Antibody Fv design review: a winged helix-turn-helix target

The target is a winged helix-turn-helix domain-containing protein from a Deltaproteobacteria bacterium.

Target sequence: MNLKRAILLEYRRVHDASPAAPYLHARDGLAARLGVAYEALAAHVKELEQGRFLHWKAQDLYKLSPRGLRVTADPTELEREFPEE

Starting Fv, numbered sequentially along each chain: VH: QVQLVQSGAEVKKPGASVKVSCKAFGYTFTDYPIHWVRQAPGQGLEWVGWINPDNGATNYAQKFQGRVTMTRDTSISTAYMELSRLRSDDTAVYYCARFKLSFFMFDIWGQGTMVTVSS VL: DIQMTQSPSSVSASVGDRVTIACRASESVSFLLNWYQQRPGKAPQLLIYAAKFLRSGVPSRFSGSGSGTDFTLTINSLQPEDFATYYCQQGYLLPYTFGGGTKLEIK

Backbone model:
């Protein structure tokens, strides 16, 4: 299962719902929304930030970067960047 | 092969409870949420809720709050849905389905369990 | 909750026909729209995900398109095994909701 796609799509939902403040805590917010333990997500979130799909704001608070916004706008782009394993 | 196998059909009286089982084969049970979806005769599909088999967390549709309980036994890769205080409009086929987080979809479905509620 | 409306509720068609089924969401679901096929007496089966991707093994005569609120499923050159009920499902916001279904019948 490719958790990176699910993570980015969740941050996209946050962006769409609140464009002026599109932030979500990964430990407390993201894990609860996906129904997955944070320990299963932590490495993926770090890798997405290192790849400039997420921007780190503070502590464990993130938003989509411009790159993240582009790939989550088009399922073809998202599949190309994060293919099924 | 990957599949979900459900318990057999049930006939119940109004006011009773029913517990449907859903056993997973061919994949790691704790890696995927299980959702329950029902279908009344000749009707469409209605979402009931989900359980995360890894930690037991649940989320129920509002109309089932207080009447539905979802549980699992990871030692036998089995999810359960219990619906209480049954009424005639609970008559439906109840499906379990494996939920895939990547595009939020139901990729594997059980064969369905018919629950008939009649007086 | 996000309401999903399918049209038509039923359609009668012949083998070889082209059929288009519409699904509309009450608010944007982005591209998180999936399609299922349900044959009589059987469980639904995933057909298309993310509006346009075919599940492995699904024939290329099936296609999906759309984003936001308006989506379509198209079957080119209808085959006997395609007579079934088709459901759309949004994966954008809990509770995940389904369209009312479109029954495709042989003419």
């Amino acid at each position: 299962m490719n958790l990176k796609r699910a993570i980015l799509l969740e941050y996209r939902r946050v962006h769409d719902a609140s464009p002026a403040a599109p932030y979500l805590h990964a430990r407390d917010g993201l894990a609860a929304r996906l129904g997955v333990a944070y320990e299963a997500l932590a490495a993926h979130v770090k890798e997405l930030e290192q790849g400039r799909f997420l921007h780190w704001k503070a502590q464990d608070l993130y938003k989509l970067s411009p790159r993240g916004l582009r790939v989550t706008a088009d399922p073809t782009e998202l599949e190309r960047e994060f293919p099924e394993e | 092969q990957v599949q979900l196998v459900q318990s057999g059909a049930e006939v119940k009286k109004p006011g009773a409870s029913v517990k449907v089982s859903c056993k997973a084969f061919g994949y790691t049970f704790t890696d995927y949420p299980i959702h329950w979806v029902r279908q009344a005769p000749g009707q469409g599909l209605e979402w009931v809720g989900w359980i995360n088999p890894d930690n037991g967390a649940t989320n129920y549709a509002q109309k089932f709050q207080g009447r539905v309980t979802m549980t699992r036994d990871t030692s036998i890769s089995t999810a359960y849905m219990e619906l209480s205080r049954l009424r005639s409009d609970d008559t439906a086929v109840y499906y379990c389905a494996r939920f895939k987080l990547s595009f939020f979809m139901f990729d594997i479905w059980g064969q369905g369990t018919m629950v008939t509620v009649s007086s | 909750d996000i309401q999903m409306t399918q049209s038509p509720s039923s359609v009668s068609a012949s083998v070889g026909d082209r059929v288009t089924i519409a699904c509309r969401a009450s608010e944007s679901v982005s591209f998180l729209l999936n399609w299922y096929q349900q044959r009589p007496g059987k469980a639904p089966q995933l057909l298309i995900y993310a509006a346009k991707f075919l599940r492995s093994g699904v024939p290329s005569r099936f296609s999906g398109s759309g984003s936001g609120t308006d989506f379509t499923l198209t079957i080119n050159s209808l085959q006997p095994e395609d007579f079934a009920t088709y459901y759309c499902q949004q994966g954008y916001l809990l509770p995940y909701t389904f369209g009312g279904g479109t029954k495709l019948e042989i003419k």

All structures and binding outcomes here are computed predictions, not measurements.

The first trial makes the heavy-chain mutation M105L in CDR-H3, where Met105 has no stable contact with the target. The mutant is classed as affinity-neutral in the prediction. Leucine makes no lasting contact either, which probably explains why this exchange of hydrophobic side chains matters little. The starting design remains the current lead.

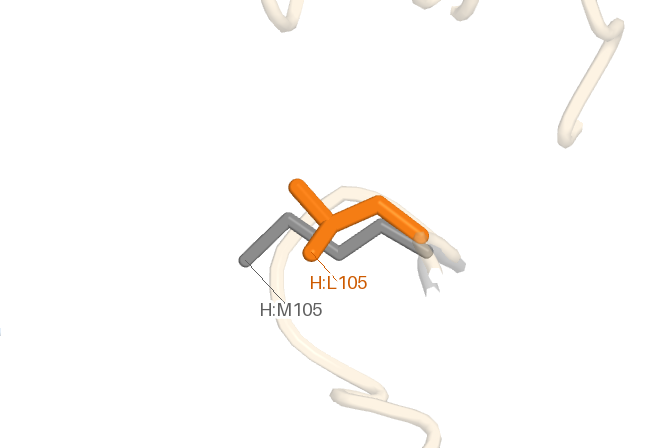
Heavy-chain M105L, with the old side chain in gray and the new in orange; target residues, blue in close-ups, are too distant to appear here. Only one of the repeated predictions is pictured each time, with dashes for its possible hydrogen bonds; the discussion ignores those that don't recur across predictions.

Heavy-chain N52S shortens a CDR-H2 asparagine that hydrogen-bonds to the backbone of target Gly35. With it in place, the binder plausibly binds better, as modelled, and becomes the current lead. Serine keeps the same bond, while heavy-chain Ser102 stops resting against target Arg5 and light-chain Phe53 leaves target Thr76. These contacts do not explain the gain.

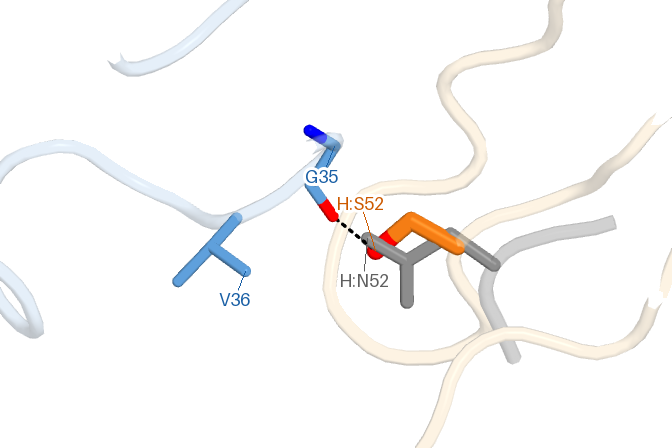
Heavy-chain N52S beside target Gly35 and Val36.

Heavy-chain S52N/light-chain G91S reverts the serine bonded to target Gly35 and replaces a CDR-L3 glycine that has no regular target partner. The pair appears to improve predicted binding and is carried forward. Asn52 both bonds to and lies against Gly35, and the backbone of Ser91 hydrogen-bonds to target Arg13, although heavy-chain Phe103 loses target Leu9. This design differs from the start only by G91S, which points to that mutation as the useful one. Serine may steady the flexible loop with its backbone facing Arg13.

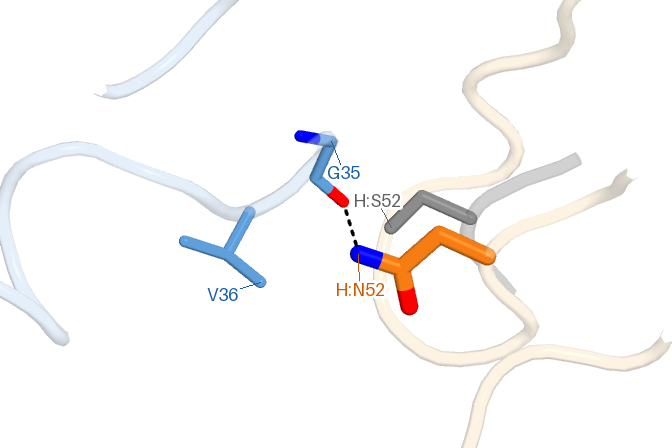
Heavy-chain S52N beside target Gly35 and Val36.

Light-chain F31M replaces a CDR-L1 ring that sits against target Leu9, Ala73, Asp74 and Pro75. The variant is expected to bind far less tightly than the current lead and is dropped. It cannot be placed reliably on the target, so its contacts are unknown. A flexible methionine probably cannot reproduce the broad, flat surface that phenylalanine offers this largely nonpolar patch.

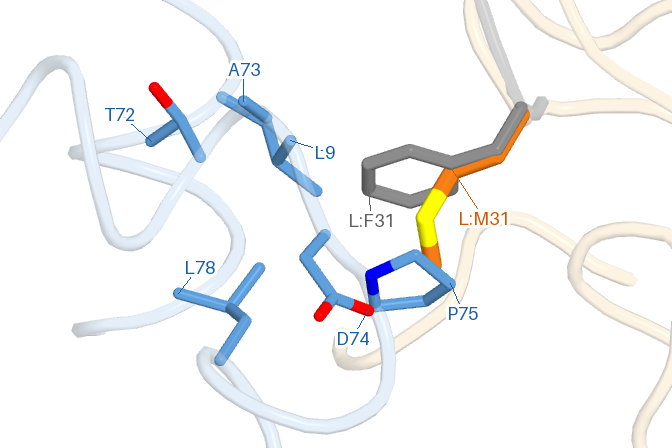
Light-chain F31M laid onto the earlier design's pose, with target Leu9, Ala73, Asp74 and Pro75.

Heavy-chain F103R/light-chain F31L changes that same light-chain ring along with the CDR-H3 ring touching target Arg5, Pro75 and Leu78. Introduced into the current lead, the pair produces a large loss in predicted binding and is not kept. No trustworthy binding geometry emerges. Arginine may be repelled by target Arg5, and leucine may cover too little of its patch, but this trial cannot separate the two.

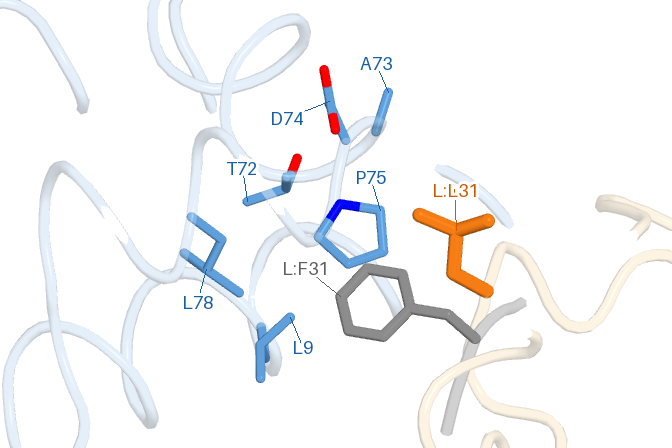
Light-chain F31L with target Leu9, Ala73, Asp74 and Pro75.

Heavy-chain F103Y/light-chain Y92N again alters the ring on target Arg5, Pro75 and Leu78. It also removes a CDR-L3 tyrosine that lies along target Arg13, bonds to it through the backbone and hydrogen-bonds to target Asp16. In predicted binding, this variant is about the same as the current lead, which stays. Tyr103 keeps Arg5 and hydrogen-bonds to the side chain and backbone of target Glu79, while Asn92 retains only the backbone bond to Arg13. Gains may offset losses, or both mutations may be nearly neutral.

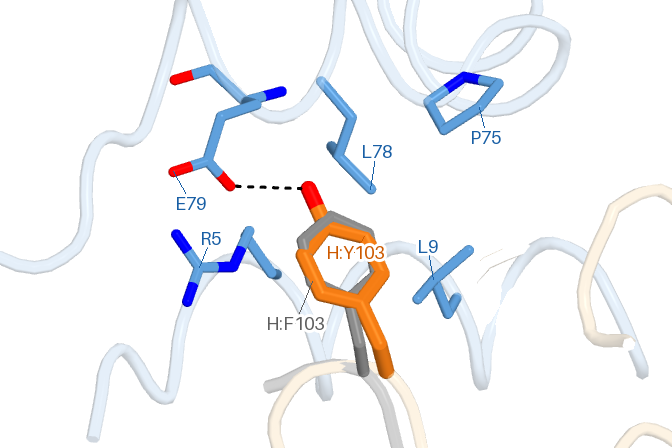
Heavy-chain F103Y among target Arg5, Leu9, Pro75, Leu78 and Glu79.

Light-chain Y92D puts an acid in place of the tyrosine that engages target Arg13 and Asp16. Its predicted classification is affinity-reducing, and tyrosine stays. Asp92 forms a salt bridge with Arg13, but the tyrosine's interactions disappear, and heavy-chain Phe104 and light-chain Ser91 both lose their hold on that arginine. Since the similarly sized asparagine is tolerated alongside heavy-chain F103Y, charge is the likelier problem. The carboxylate may repel Asp16 or draw Arg13 away from its other partners.

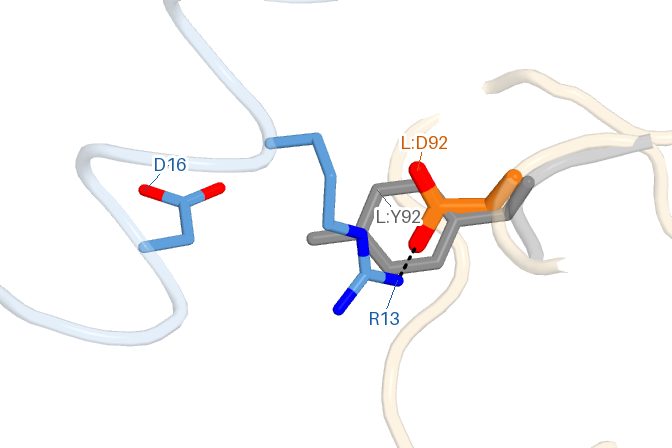
Light-chain Y92D with target Arg13 and Asp16.

Heavy-chain P33M replaces a CDR-H1 proline that makes no consistent target contact. With methionine in place, the modelled binder plausibly binds better, and it becomes the current lead. Met33 just grazes target Leu34, while heavy-chain Asn52 loses its packing against target Gly35. The longer hydrophobic side chain may help fill the space near Leu34, or removing proline may relax the loop; so faint a contact leaves the cause uncertain.

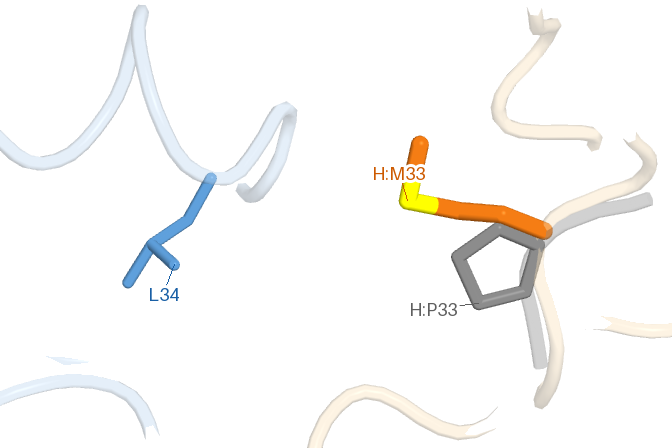
Heavy-chain P33M near target Leu34.

Heavy-chain A57V enlarges a CDR-H2 alanine with no persistent partner on the target. The mutation appears to have essentially no effect on computed binding and is left out. Valine finds no partner either, so its extra bulk probably goes unused.

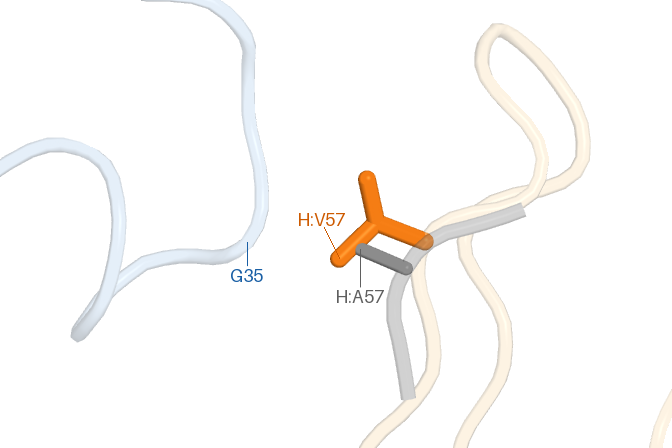
Heavy-chain A57V near target Gly35.

Heavy-chain F99L trims a CDR-H3 ring that does not regularly touch the target. The variant is expected to bind about as well as the current lead and is not adopted. Leu99 also stays off the target. Elsewhere, heavy-chain Asn55 bonds to the backbone of target Gly35, and heavy-chain Ser102 and Phe103 settle against target Arg5 and Leu78, respectively. Added contacts evidently need not mean a better prediction.

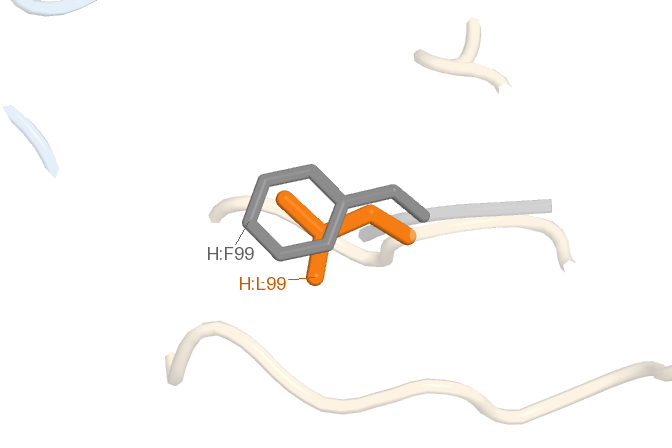
Heavy-chain F99L, with no target residue near enough to show.

Heavy-chain F103Y now comes alone, in a design where Phe103 rests only on target Arg5. Introduced into the current lead, it produces no appreciable change in predicted binding, so phenylalanine stays. Tyr103 contacts target Arg5, Leu9 and Leu78 and hydrogen-bonds to the side chain and backbone of target Glu79. Those bonds may only repay the cost of stripping water from the polar groups, leaving the shared aromatic ring to do the work.

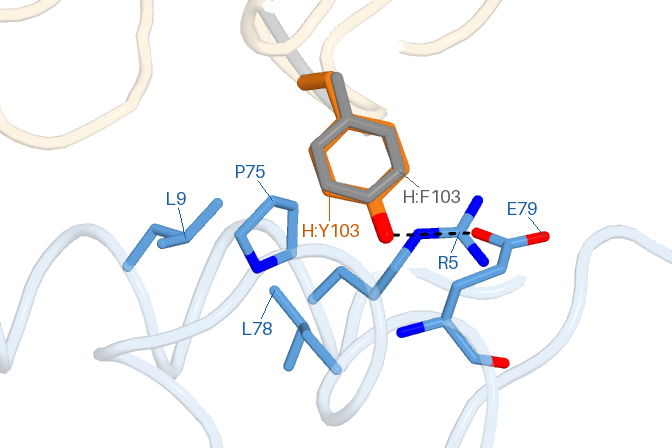
Heavy-chain F103Y with target Arg5, Leu9, Leu78 and Glu79.

Light-chain F31L is also tried alone, replacing the ring on target Leu9, Ala73, Asp74 and Pro75. This variant is predicted to be a much weaker binder than the current lead and is discarded. Leu31 reaches only Pro75, and new contacts from heavy-chain Phe103 to target Leu9 and Leu78 do not compensate. Together with the methionine result, this suggests that the patch needs the ring's size and shape as well as its hydrophobicity. F31L could also account for the earlier loss with heavy-chain F103R, leaving that arginine's effect unknown.

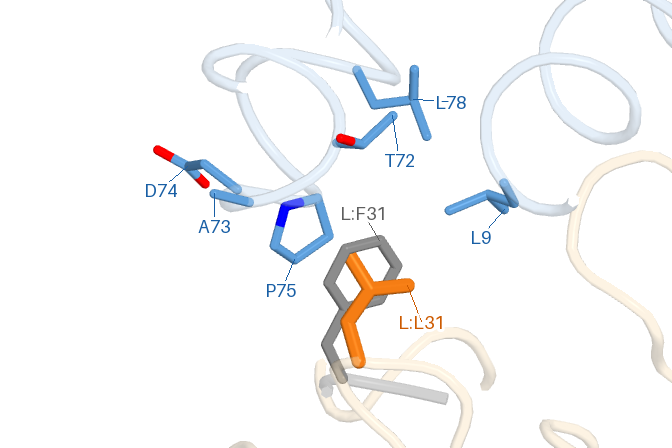
Light-chain F31L beside target Leu9, Ala73, Asp74 and Pro75.

Heavy-chain S102A/light-chain L94T changes a CDR-H3 serine that brushes target Asn2, Arg5, Ala6, Leu9 and Glu84, and a CDR-L3 leucine with no sustained contact. The double mutant is classed as affinity-reducing in the prediction and is set aside. Ala102 lightly touches only Asn2, Arg5 and Glu84, and Thr94 gains no partner. Losing a hydroxyl in these polar surroundings may be costly, but neither mutation is tested alone.

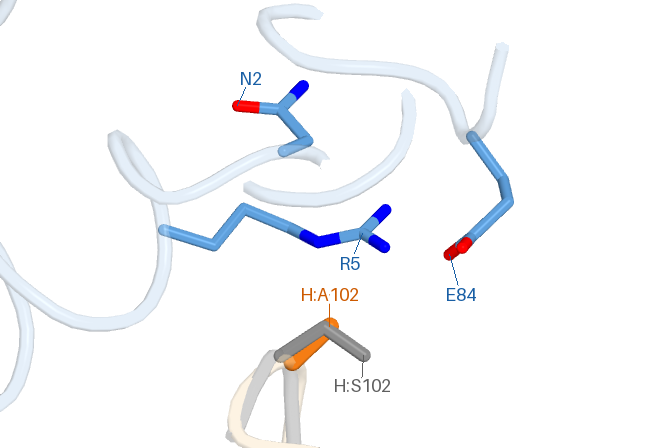
Heavy-chain S102A with target Asn2, Arg5 and Glu84.

Heavy-chain M105E/F106L alters adjacent CDR-H3 residues, neither in stable contact with the target. With both in place, the binder plausibly binds better in the prediction and becomes the current lead. The new side chains also stay off the target. However, heavy-chain Leu101 gains a backbone-to-backbone hydrogen bond with target Asn2 and leans on target Leu3, while heavy-chain Asn55 bonds to the backbone of target Gly35. The effect is probably indirect, through the seating of CDR-H3, and cannot be assigned to either mutation.

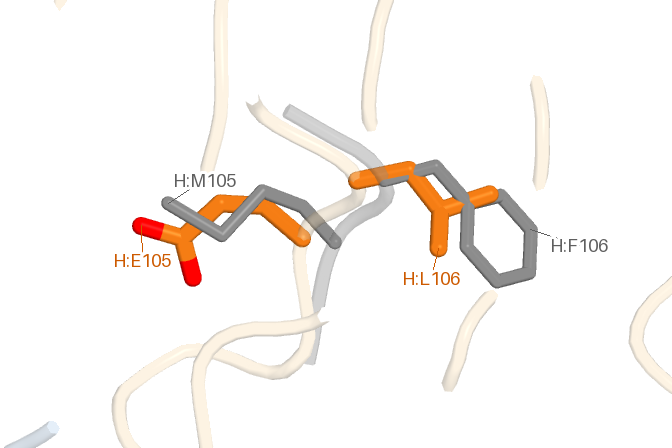
Heavy-chain M105E/F106L, with no target residue close enough to draw.

Heavy-chain S102R replaces the serine, which now touches target Asn2 and hydrogen-bonds to target Arg5. It appears to impair predicted binding severely and is rejected. Arg102 forms a salt bridge with target Glu84 but presses its positive charge against Arg5. Heavy-chain Leu101 trades target Asn2 and Leu3 for Met1, and heavy-chain Asn55 loses its bond to target Gly35. Repulsion and bulk probably unseat the loop, outweighing the salt bridge.

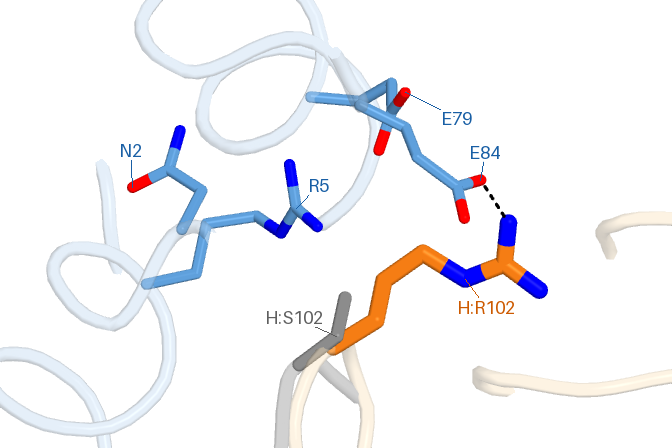
Heavy-chain S102R among target Asn2, Arg5, Glu79 and Glu84.

Light-chain K52S shortens a CDR-L2 lysine that hydrogen-bonds to target Thr76. The variant is expected to bind about as well as the current lead, so lysine is retained. Ser52 has no lasting target contact, and heavy-chain Ser102 no longer rests on target Asn2. The lysine's bond probably contributes little, as is common where water competes for polar groups.

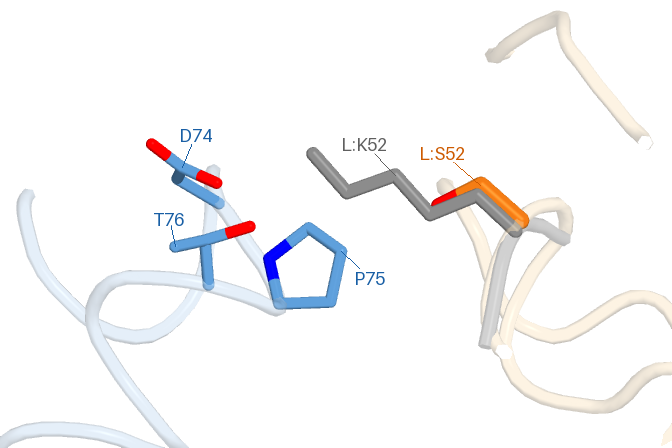
Light-chain K52S near target Asp74, Pro75 and Thr76.

The best design overall carries heavy-chain P33M/M105E/F106L and light-chain G91S. It is predicted to bind far better than the start, and its interface is modelled with confidence.

Final sequence: VH: QVQLVQSGAEVKKPGASVKVSCKAFGYTFTDYMIHWVRQAPGQGLEWVGWINPDNGATNYAQKFQGRVTMTRDTSISTAYMELSRLRSDDTAVYYCARFKLSFFELDIWGQGTMVTVSS VL: DIQMTQSPSSVSASVGDRVTIACRASESVSFLLNWYQQRPGKAPQLLIYAAKFLRSGVPSRFSGSGSGTDFTLTINSLQPEDFATYYCQQSYLLPYTFGGGTKLEIK

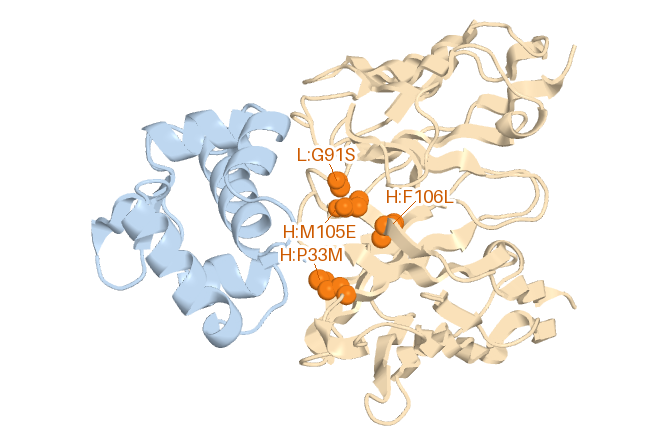
The final complex, with the target in pale blue, the binder in pale orange and side chains that differ from the start as orange spheres.

The predictions favor aromatic side chains over the target surface around Leu9 and Pro75. Light-chain Phe31 is the clearest requirement, since both methionine and leucine cost a great deal. Heavy-chain position 103 accepts phenylalanine or tyrosine against target Arg5 and Leu78. Heavy-chain Phe104, never varied, spans target Ala6, Leu9, Arg13 and Leu34.

Around this core, they favor a small polar residue at heavy-chain position 102, with neighboring Leu101 against target Asn2 and Leu3, and the unvaried heavy-chain Lys100 paired with target Glu84. Target Arg13 is held by the backbones of light-chain Ser91 and Tyr92, where serine is preferred to glycine at 91 and an uncharged side chain seems suitable at 92. Heavy-chain Trp50, Asn52 and Asn55 meet target Gly35, and serine also serves at 52. Heavy-chain Met33 and the Glu105/Leu106 pair are favored despite little or no direct contact, whereas light-chain Lys52 looks dispensable.

The predictions argue against removing the ring at light-chain 31, placing a bulky cation at heavy-chain 102 or putting aspartate at light-chain 92. At those last two positions, a new salt bridge comes at the expense of surrounding contacts, and predicted binding falls.